# Tuning a nanobody against a Luteibacter YraN family protein

The target was a YraN family protein from Luteibacter.

Target sequence: MHENIRSTLARRVIGDRYEDAARLYLEDHGLRFVRANFLCRFGEVDLVMLEREVLVFIEVRYRRSGSYGGALASVTKAKQQRLISTAHVWFAAHPWDAGRPCRFDVMAFEGDTVEWVRGAFDA

Starting nanobody, numbered sequentially along its chain: QVQLQESGGGLVQAGGSLRLSCAASGSISSDHSMTWYRQAPGKQREWVATMFEFGLTLYASSVEGRFTLSRDNAKNTVYLQMNSLKPEDTAVYYCNLKQDGDGYWGQGTQVTVSS

Predicted starting complex, target first:
């Protein structure tokens, strides 16, 4: 069965709202916004932000209240590798950032719970 | 077209409470967010709290535990209950509704907290 265009657009709208929520939360915690939805052929990074000199690549995860499983959905090893590859493309495209330290964070939303995992995985 | 009306501001002593209302009218989608911002004289606008249609609420760390969002869907109104008010909470409070990439602003309501 083919997924209809309306279902795909609805998921994008919901995802954009959680990315907005993550941005608001992280800005309140002192990070500066750089870019949303950085795309390349290897994948997408939901948010790119700065904490002082550190370039932070953020994956945003969400489930509605009452979802199954734990509070923080794990980012799969395959997704981790795609995020790392996408970060390499970022540095190639932004030479001014090439010497910056970087890290990968996960923001997880489940019901009314917000969790921020700094350095969730290594490059 | 969406119109927003804030109300409930005023003068209150430190430690007191106020409840702000943001009433929305017009063409409101089922997937919208309603956000409170505040701005004190000479300062940048500061995020306070956001309520999403699907129930997620977020609070700035400066207000978490003291401020609470709620909603009356029949009135298309979001409330900000502000408890344990401090002089630092003195500002004009603005309501913002965001839907389908568009943002709508109210005119603001003044909150003044005296020590």
């Amino acid at each position: 069965m083919h997924e209809n265009i309306r279902s795909t657009l609805a998921r994008r709208v919901i995802g954009d709202r959680y990315e907005d929520a993550a941005r608001l939360y992280l800005e309140d915690h002192g990070l500066r916004f750089v870019r949303a939805n950085f795309l390349c052929r290897f994948g997408e990074v939901d948010l790119v932000m700065l904490e002082r000199e550190v370039l932070v690549f953020i994956e945003v995860r969400y489930r509605r209240s009452g979802s199954y499983g734990g509070a923080l959905a794990s980012v799969t090893k395959a997704k981790q590798q795609r995020l790392i590859s996408t970060a390499h493309v970022w540095f190639a495209a932004h030479p001014w950032d090439a010497g910056r330290p970087c890290r990968f964070d996960v923001m997880a939303f489940e019901g009314d719970t917000v969790e921020w995992v700094r350095g969730a995985f290594d490059a | 077209q969406v119109q927003l009306q804030e109300s409930g501001g005023g003068l209150v002593q430190a430690g007191g409470s106020l409840r702000l209302s943001c009433a929305a009218s017009g063409s409101i989608s089922s997937d919208h967010s309603m956000t409170w911002y505040r701005q004190a004289p000479g300062k940048q606008r500061e995020w306070v709290a956001t309520m999403f249609e699907f129930g997620l609420t977020l609070y700035a760390s400066s207000v978490e535990g003291r401020f609470t969002l709620s909603r009356d869907n029949a009135k298309n109104t979001v409330y900000l209950q502000m408890n344990s008010l401090k002089p630092e909470d003195t500002a004009v409070y603005y309501c913002n509704l965001k839907q389908d990439g568009d943002g709508y602003w109210g005119q603001g309501t003044q909150v003044t907290v005296s020590s």

All structures here were generated computationally, and the effects on binding were predicted from those models rather than measured.

## The CDR2 loop

The first variant carried Leu56Phe, in the nanobody's CDR2 loop, where the leucine lay against the target's Tyr18, Phe109 and Asp112. Predicted affinity stayed about the same, and the starting sequence remained the working design. The phenylalanine kept target Phe109 and Asp112 but traded Tyr18 for Gly111. Elsewhere, binder Leu58 reached target Tyr25, while binder Lys98 lost its salt bridge to target Asp20. The larger hydrophobic side chain seems to have rearranged the contacts without a net benefit.

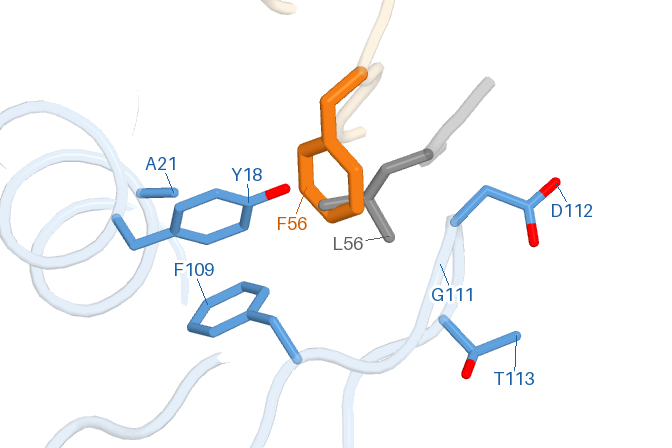
Leu56Phe is shown with the old side chain in gray, the new one in orange and target residues, including Tyr18, Phe109, Gly111 and Asp112, in blue. The close-ups each come from a single predicted structure, whose polar contacts are dashed; the description keeps to bonds found in a majority of the models.

Phe54Tyr added a hydroxyl group to a CDR2 ring that rested on Arg17 and Tyr18 in a target helix. This change was predicted to impair binding and was dropped. The variant could not be placed reliably on the target, so there were no new contacts to interpret. A hydroxyl is costly to bury without a hydrogen-bond partner, and the starting arrangement may not have offered one.

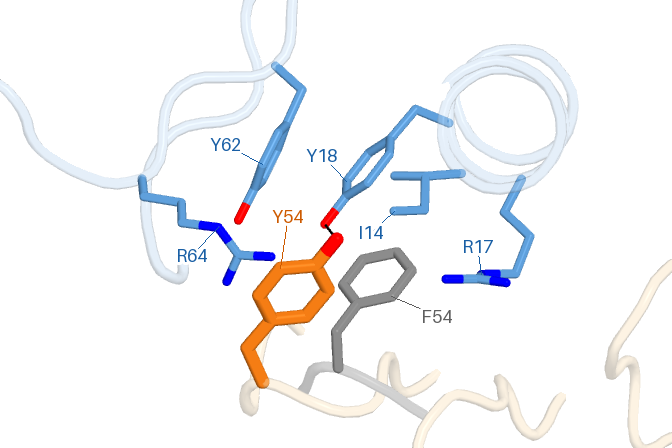
Phe54Tyr is shown with target Ile14, Arg17, Tyr18, Tyr62 and Arg64.

Phe54Gly removed the same side chain altogether, taking away the ring that met target Arg17 and Tyr18. The variant was expected to be a weaker binder, so the phenylalanine stayed. Again the position of the nanobody was uncertain. Glycine offers no side-chain surface and makes a loop more flexible, and either effect could have contributed.

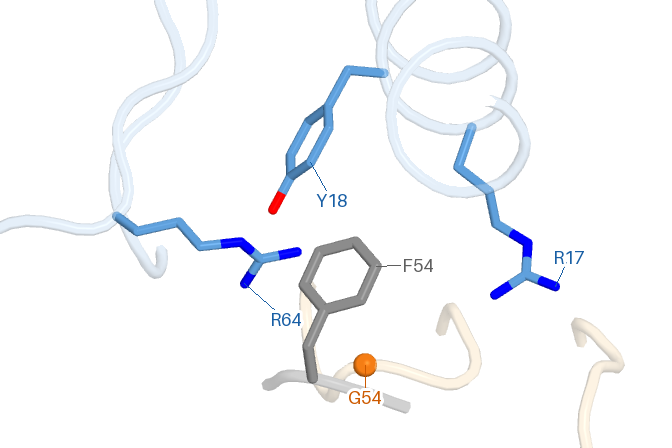
Phe54Gly appears beside target Arg17, Tyr18 and Arg64.

## CDR1 and the base of CDR2

In CDR1, Asp31Tyr replaced a small acidic residue, whose backbone formed a hydrogen bond with target Arg17, with a large aromatic one. Predicted affinity increased, and this variant became the working design. The tyrosine itself made no consistent contact with the target. The gains lay elsewhere: binder His32 settled against target Arg17 and hydrogen-bonded to target Asp20, and binder Thr50 met target Leu24. The benefit was therefore probably indirect, perhaps coming from a change in how the loops sat on the helix.

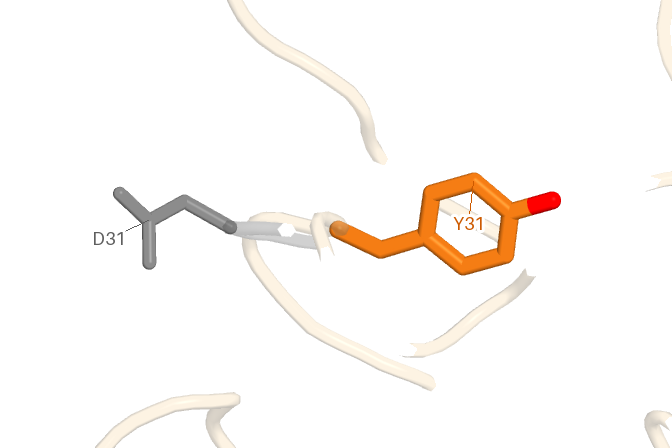
Asp31Tyr is shown with the old binder laid onto the new pose and no target residue near enough to draw.

Thr50Glu put a longer, negatively charged side chain at the base of CDR2, where the threonine now touched target Leu24. It was predicted to impair binding severely and was discarded. No dependable model of the complex emerged. A plausible reason is that a carboxylate beside a leucine must give up some of its surrounding water while getting no polar partner in return.

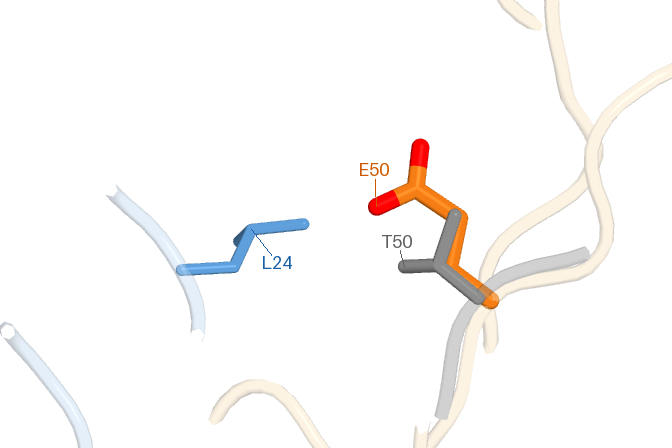
Thr50Glu is shown near target Leu24, with the variant laid onto the earlier design's pose.

Thr50Ile offered target Leu24 a different neighbor, branched like the threonine but larger and nonpolar. Predicted affinity decreased, and the working design kept Thr50. The isoleucine still touched target Leu24, but other interactions disappeared: the hydrogen bond from binder His32 and the salt bridge from binder Lys98, both to target Asp20, and the contact between framework Trp47 and target Asp28. Taken with the glutamate result, this suggests that the site had little room for anything larger than threonine, even a side chain chemically suited to leucine.

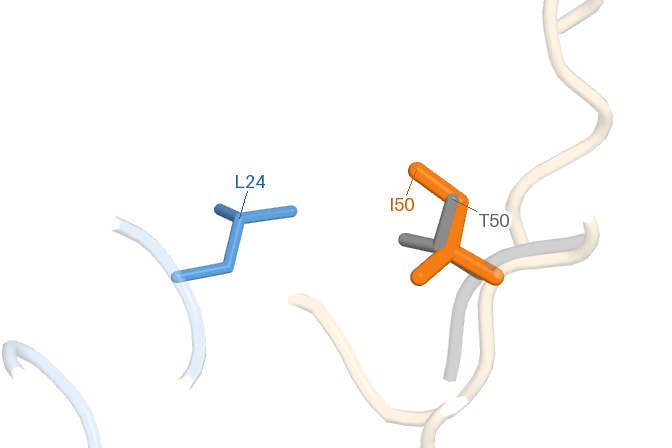
Thr50Ile is shown next to target Leu24.

## CDR2 against the target's helix and strands

Phe54Tyr was tried again, now alongside Tyr31, with the original ring still lying on target Arg17 and Tyr18. The variant was expected to bind more weakly than the working design and was set aside. This time its contacts could be read: the tyrosine had left those partners and touched target Val13 instead. Binder Glu53 gained a salt bridge to target Arg17, but binder Leu56 lost target Phe109. In this arrangement the hydroxyl apparently displaced the ring, and the new salt bridge did not seem to make up for it.

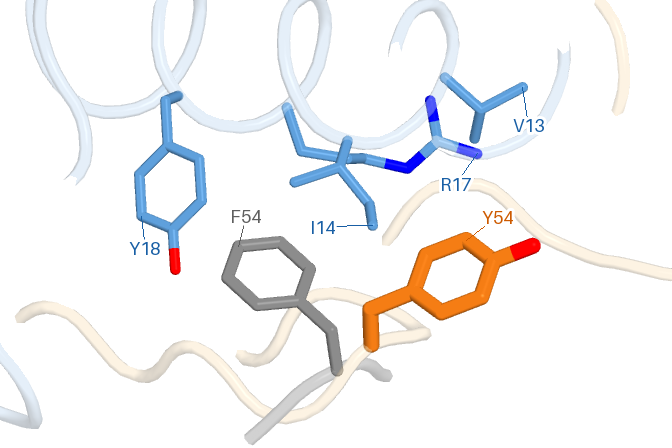
Phe54Tyr is shown among target Val13, Ile14, Arg17 and Tyr18.

Leu56Ala shortened to a methyl group the CDR2 side chain that, in the working design, contacted target Tyr18 and Phe109. Predicted affinity increased greatly, and the change joined Tyr31 in the working design. The nanobody shifted on the target, with the alanine now against Asp112 in a target loop. Binder Tyr31 reached target Ile14, binder Trp47 reached target Tyr25, and binder His32 made a backbone hydrogen bond to target Arg17. In exchange, His32 gave up its packing against that arginine and its bond to target Asp20, and binder Thr50 left target Leu24.

The likely explanation is that a small residue let the nanobody settle in a way that leucine and phenylalanine did not. A side chain can make contacts of its own and still stand in the way of a better overall fit.

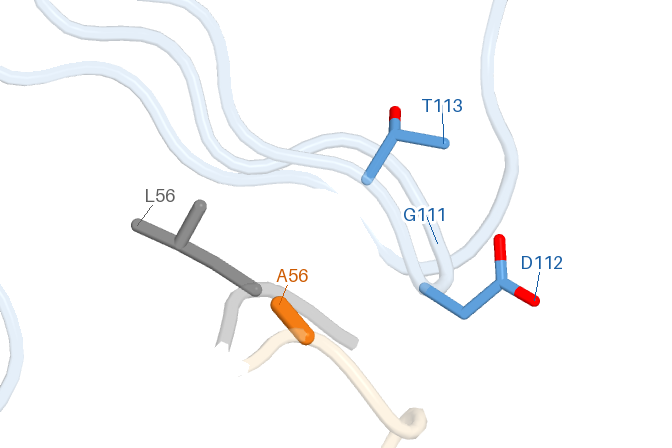
Leu56Ala is shown by target Gly111, Asp112 and Thr113, with the old binder laid onto the new pose.

Ala56Asn then placed a polar amide where the alanine met target Asp112. This variant was expected to be a far weaker binder, and alanine was retained. The modelling did not settle on a trustworthy binding geometry. Possibly the shifted arrangement left too little space for asparagine, or enclosed its amide without suitable hydrogen-bond partners.

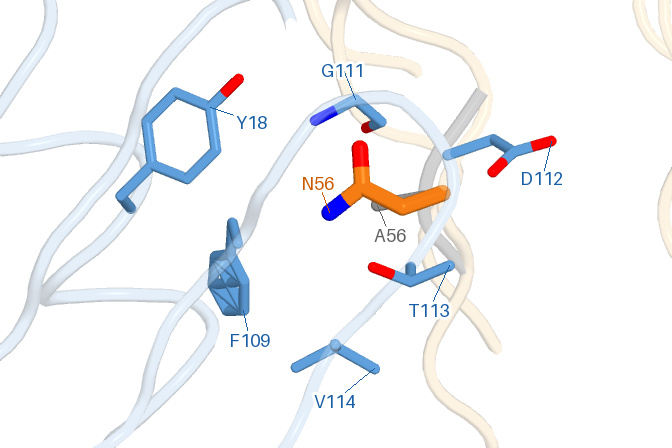
Ala56Asn is laid onto the earlier design's pose, near target residues including Tyr18, Phe109, Gly111 and Asp112.

Leu58Trp enlarged a CDR2 residue that sat in a hydrophobic patch formed by target Ala21, Tyr25, Met107, Phe109 and Val114. Predicted affinity decreased sharply, so the leucine stayed. Where this variant would sit remained unresolved. Since leucine already reached both the helix and the strand residues of the patch, the bulky, rigid indole probably could not fit between them.

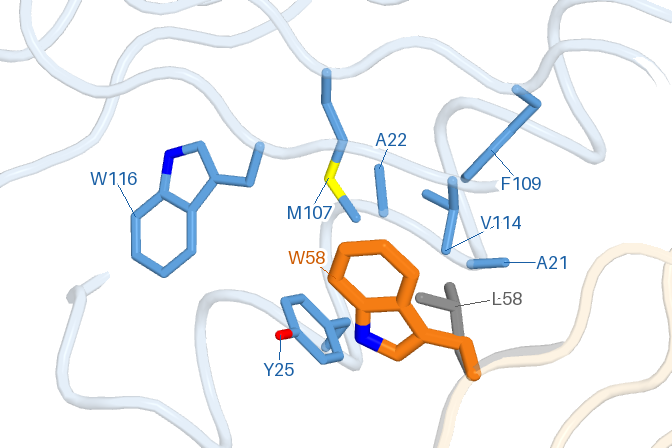
Leu58Trp is laid onto the earlier design's pose, among target residues including Ala21, Tyr25, Met107, Phe109 and Val114.

Phe52Leu exchanged an aromatic ring for a smaller aliphatic side chain at a CDR2 position touching target Tyr18, Ala21 and Phe109. The change was predicted to improve binding and was carried forward with Tyr31 and Ala56. Leucine kept the same partners while its neighbors adjusted. Binder Glu53 came to lie against target Arg17, and binder Phe54 gained a backbone hydrogen bond to target Tyr18 and a contact with target Tyr62, moving off target Gly111. The hydrogen bonds from binder His32 to target Arg17 and from binder Glu53 to target Tyr18 were lost. Leucine may have covered the same hydrophobic surface while leaving the tip of the loop more room to settle.

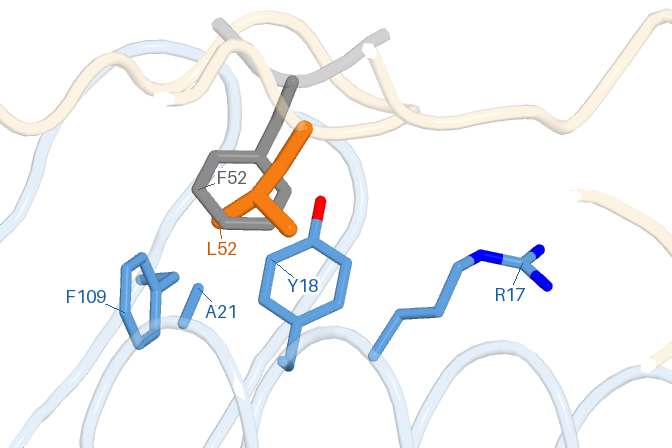
Phe52Leu is shown with target Arg17, Tyr18, Ala21 and Phe109.

## The rim of the interface and the tip of CDR2

Tyr31Asp restored the original CDR1 residue. By now the tyrosine lay against target Ile14 and Arg64, hydrogen-bonded to Arg64, and made a backbone hydrogen bond to target Arg17. The reversal was predicted to leave binding essentially unchanged, and the working design kept Tyr31. Aspartate preserved the Ile14 contact and the backbone bond and formed a salt bridge with target Arg64, while binder Glu53 picked up target Tyr18. Each residue seems to have had its own way of engaging that arginine. The earlier advantage of tyrosine thus appeared to depend on the rest of the interface, which had since changed.

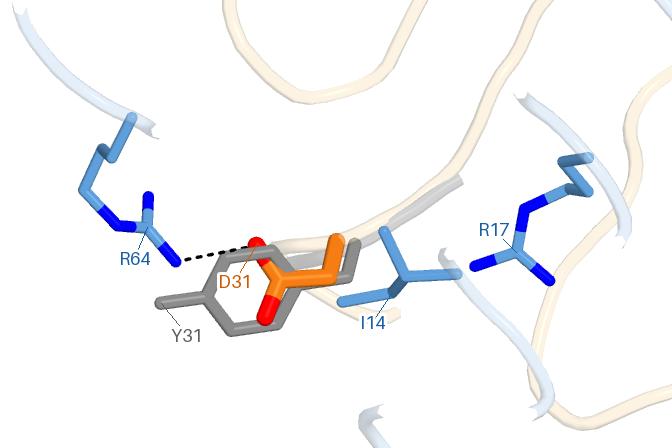
Tyr31Asp is shown with target Ile14, Arg17 and Arg64.

Thr57Lys introduced a positive charge at a CDR2 position that only grazed target Asp112 and Val114. Predicted affinity held steady, and the change was not adopted. The lysine brushed target Val114 and formed no salt bridge with Asp112. It probably remained mostly in solvent, where having an opposite charge in the neighborhood did little for it.

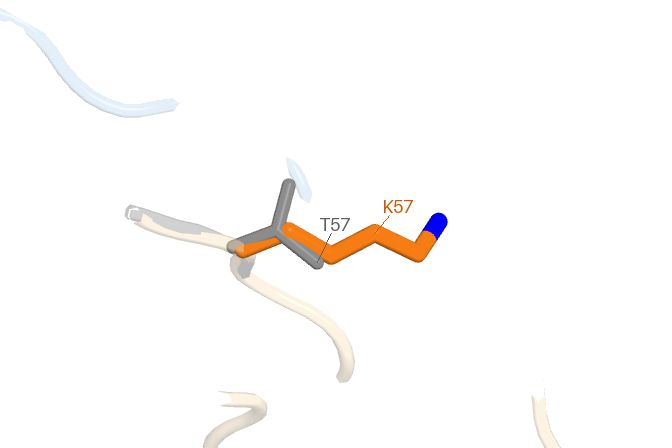
Thr57Lys is shown with no target residue close enough to be drawn.

Gly55Asn added a side chain at the tip of CDR2, where the glycine made only glancing contact with target Gly111 and Asp112. The variant was expected to bind about as well as the working design, which kept its glycine. Asparagine lightly touched target Asp112. Around it, binder Leu52 gained target Arg17, and binder Glu53 moved its packing from target Arg17 to Tyr18. Binder Phe54 regained target Gly111 but lost target Tyr62 and its backbone bond to Tyr18. These exchanges appear to have roughly cancelled.

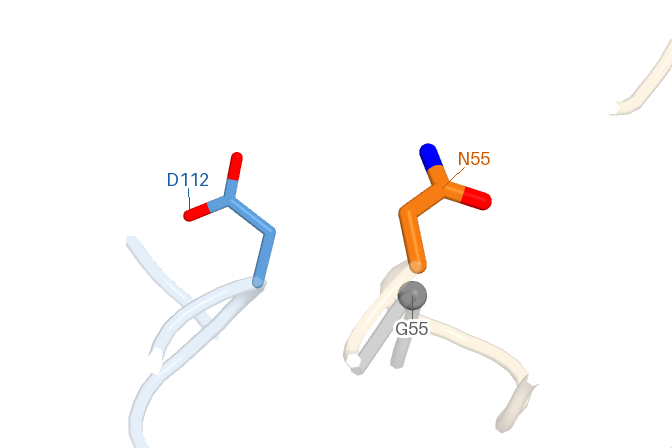
Gly55Asn is shown beside target Asp112.

In CDR3, Asp100Asn removed the charge from a residue at the fringe of target Val13 and Arg17. No appreciable effect on binding was predicted, and aspartate stayed. The asparagine had the same marginal contacts, and binder Glu53 added one with target Tyr18. The negative charge presumably contributed little here, despite the arginine nearby.

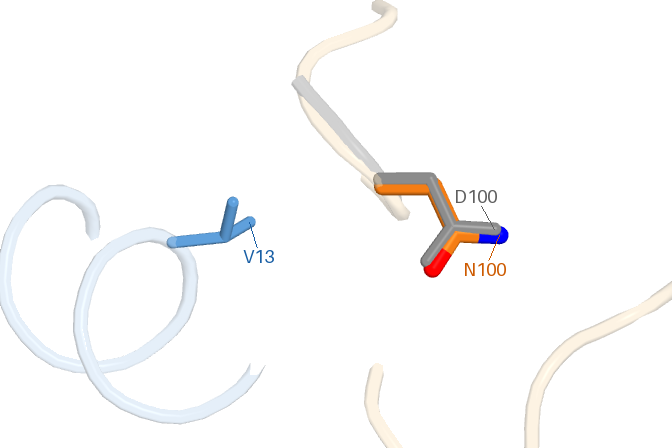
Asp100Asn is shown near target Val13.

Ser33Ala took the hydroxyl off a CDR1 residue that just skimmed target Arg17. Predicted affinity was much the same, so the working design did not change. Alanine approached the arginine just as loosely, and no other contacts were gained or lost, suggesting that the hydroxyl had no important role at the interface.

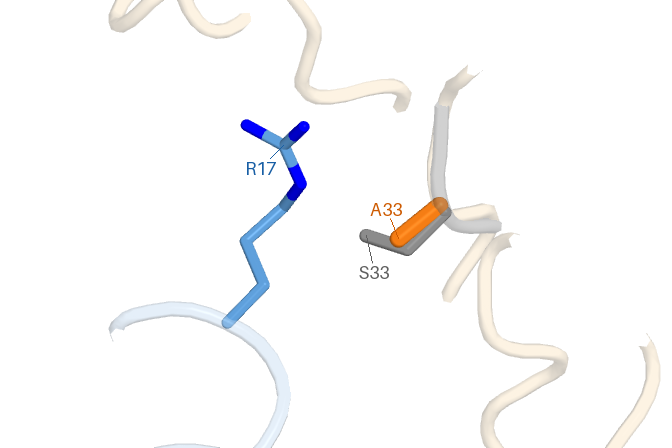
Ser33Ala appears next to target Arg17.

Phe54Tyr was then made in the design carrying Tyr31, Leu52 and Ala56. Here the phenylalanine lay among target Ile14, Tyr18, Tyr62, Arg63 and Arg64, with a backbone hydrogen bond to Tyr18. The change was predicted neither to improve nor to impair binding, and phenylalanine was retained. Tyrosine reproduced all of those contacts. The ring's new surroundings could evidently accommodate a hydroxyl that had been unfavorable in the earlier designs, although they seemed to offer it no useful partner.

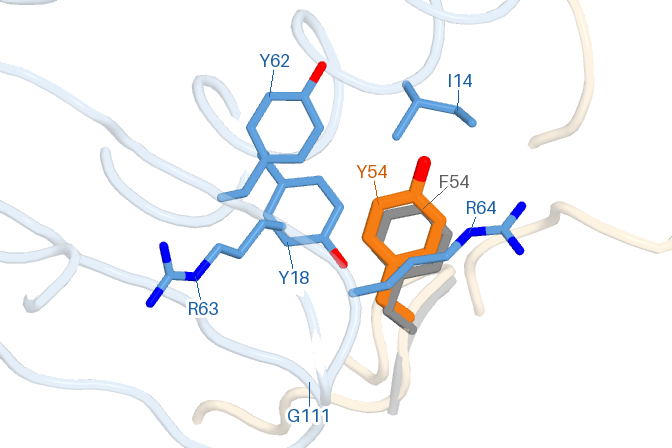
Phe54Tyr is shown among target Ile14, Tyr18, Tyr62, Arg63, Arg64 and Gly111.

Gly55His put an imidazole ring on the CDR2 residue that skirted target Gly111 and Asp112. The variant was expected to be a weaker binder and was not kept. Histidine made only slight contact with target Asp112, and binder Leu52 gained target Arg17, neither of which explains the decline. Since asparagine was tolerated, the bulkier ring may have suited this turn less well.

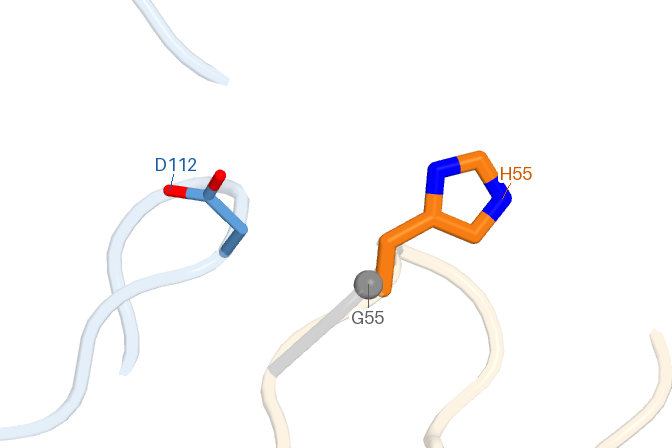
Gly55His is shown beside target Asp112.

## The interface as a whole

The best design combined Asp31Tyr, Phe52Leu and Leu56Ala. It was predicted to be a far stronger binder than the starting nanobody, and its interface was modelled with confidence.

Final sequence: QVQLQESGGGLVQAGGSLRLSCAASGSISSYHSMTWYRQAPGKQREWVATMLEFGATLYASSVEGRFTLSRDNAKNTVYLQMNSLKPEDTAVYYCNLKQDGDGYWGQGTQVTVSS

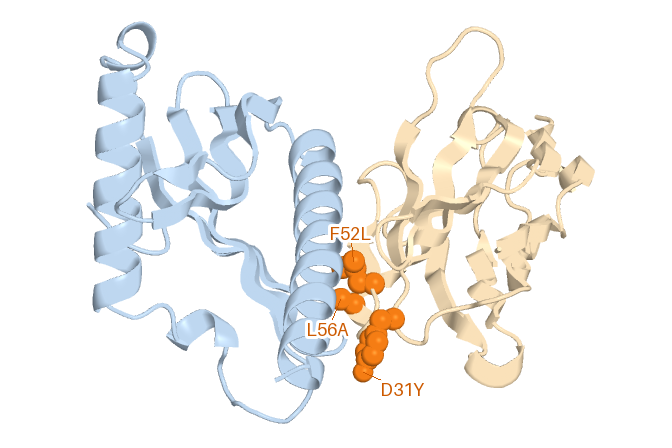
The whole final complex is shown with the target in pale blue, the binder in pale orange and the side chains that differ from the start as orange spheres.

The predictions favored a binder whose CDR2 fitted closely between the target's helix and the neighboring strands and loops. Medium-sized aliphatic side chains suited the hydrophobic center, with binder Leu52 on target Tyr18, Ala21 and Phe109, and binder Leu58 on target Ala21, Tyr25, Phe109 and Val114. Binder position 54 was well served by an aromatic ring among target Ile14, Tyr18 and Tyr62 through Arg64, and phenylalanine was more dependable there than tyrosine. At binder position 56, the small alanine gave the largest predicted gain. In the final model it lay against target Asp112, and its backbone hydrogen-bonded to that of target Gly111.

Around this center, target Arg17 was held by a salt bridge from binder Glu53, a backbone hydrogen bond from binder Tyr31 and contact with binder Lys98. Either tyrosine or aspartate at position 31 could engage target Arg64. Farther along the helix, the nanobody's framework contributed Trp47, against target Leu24, Tyr25 and Asp28, and Ser61, hydrogen-bonded to Asp28. Binder Trp47, Glu53, Ser61 and Lys98 were never varied, so their importance rests on modelled contacts alone.

The predictions disfavored glutamate or isoleucine at binder position 50, glycine at 54, histidine at 55, asparagine at 56 and tryptophan at 58, while the changes at rim positions 33, 57 and 100 made little difference. Overall, they favored keeping the ring at 54 and surrounding it with compact side chains, avoiding added bulk or polarity where CDR2 met the target's hydrophobic surface.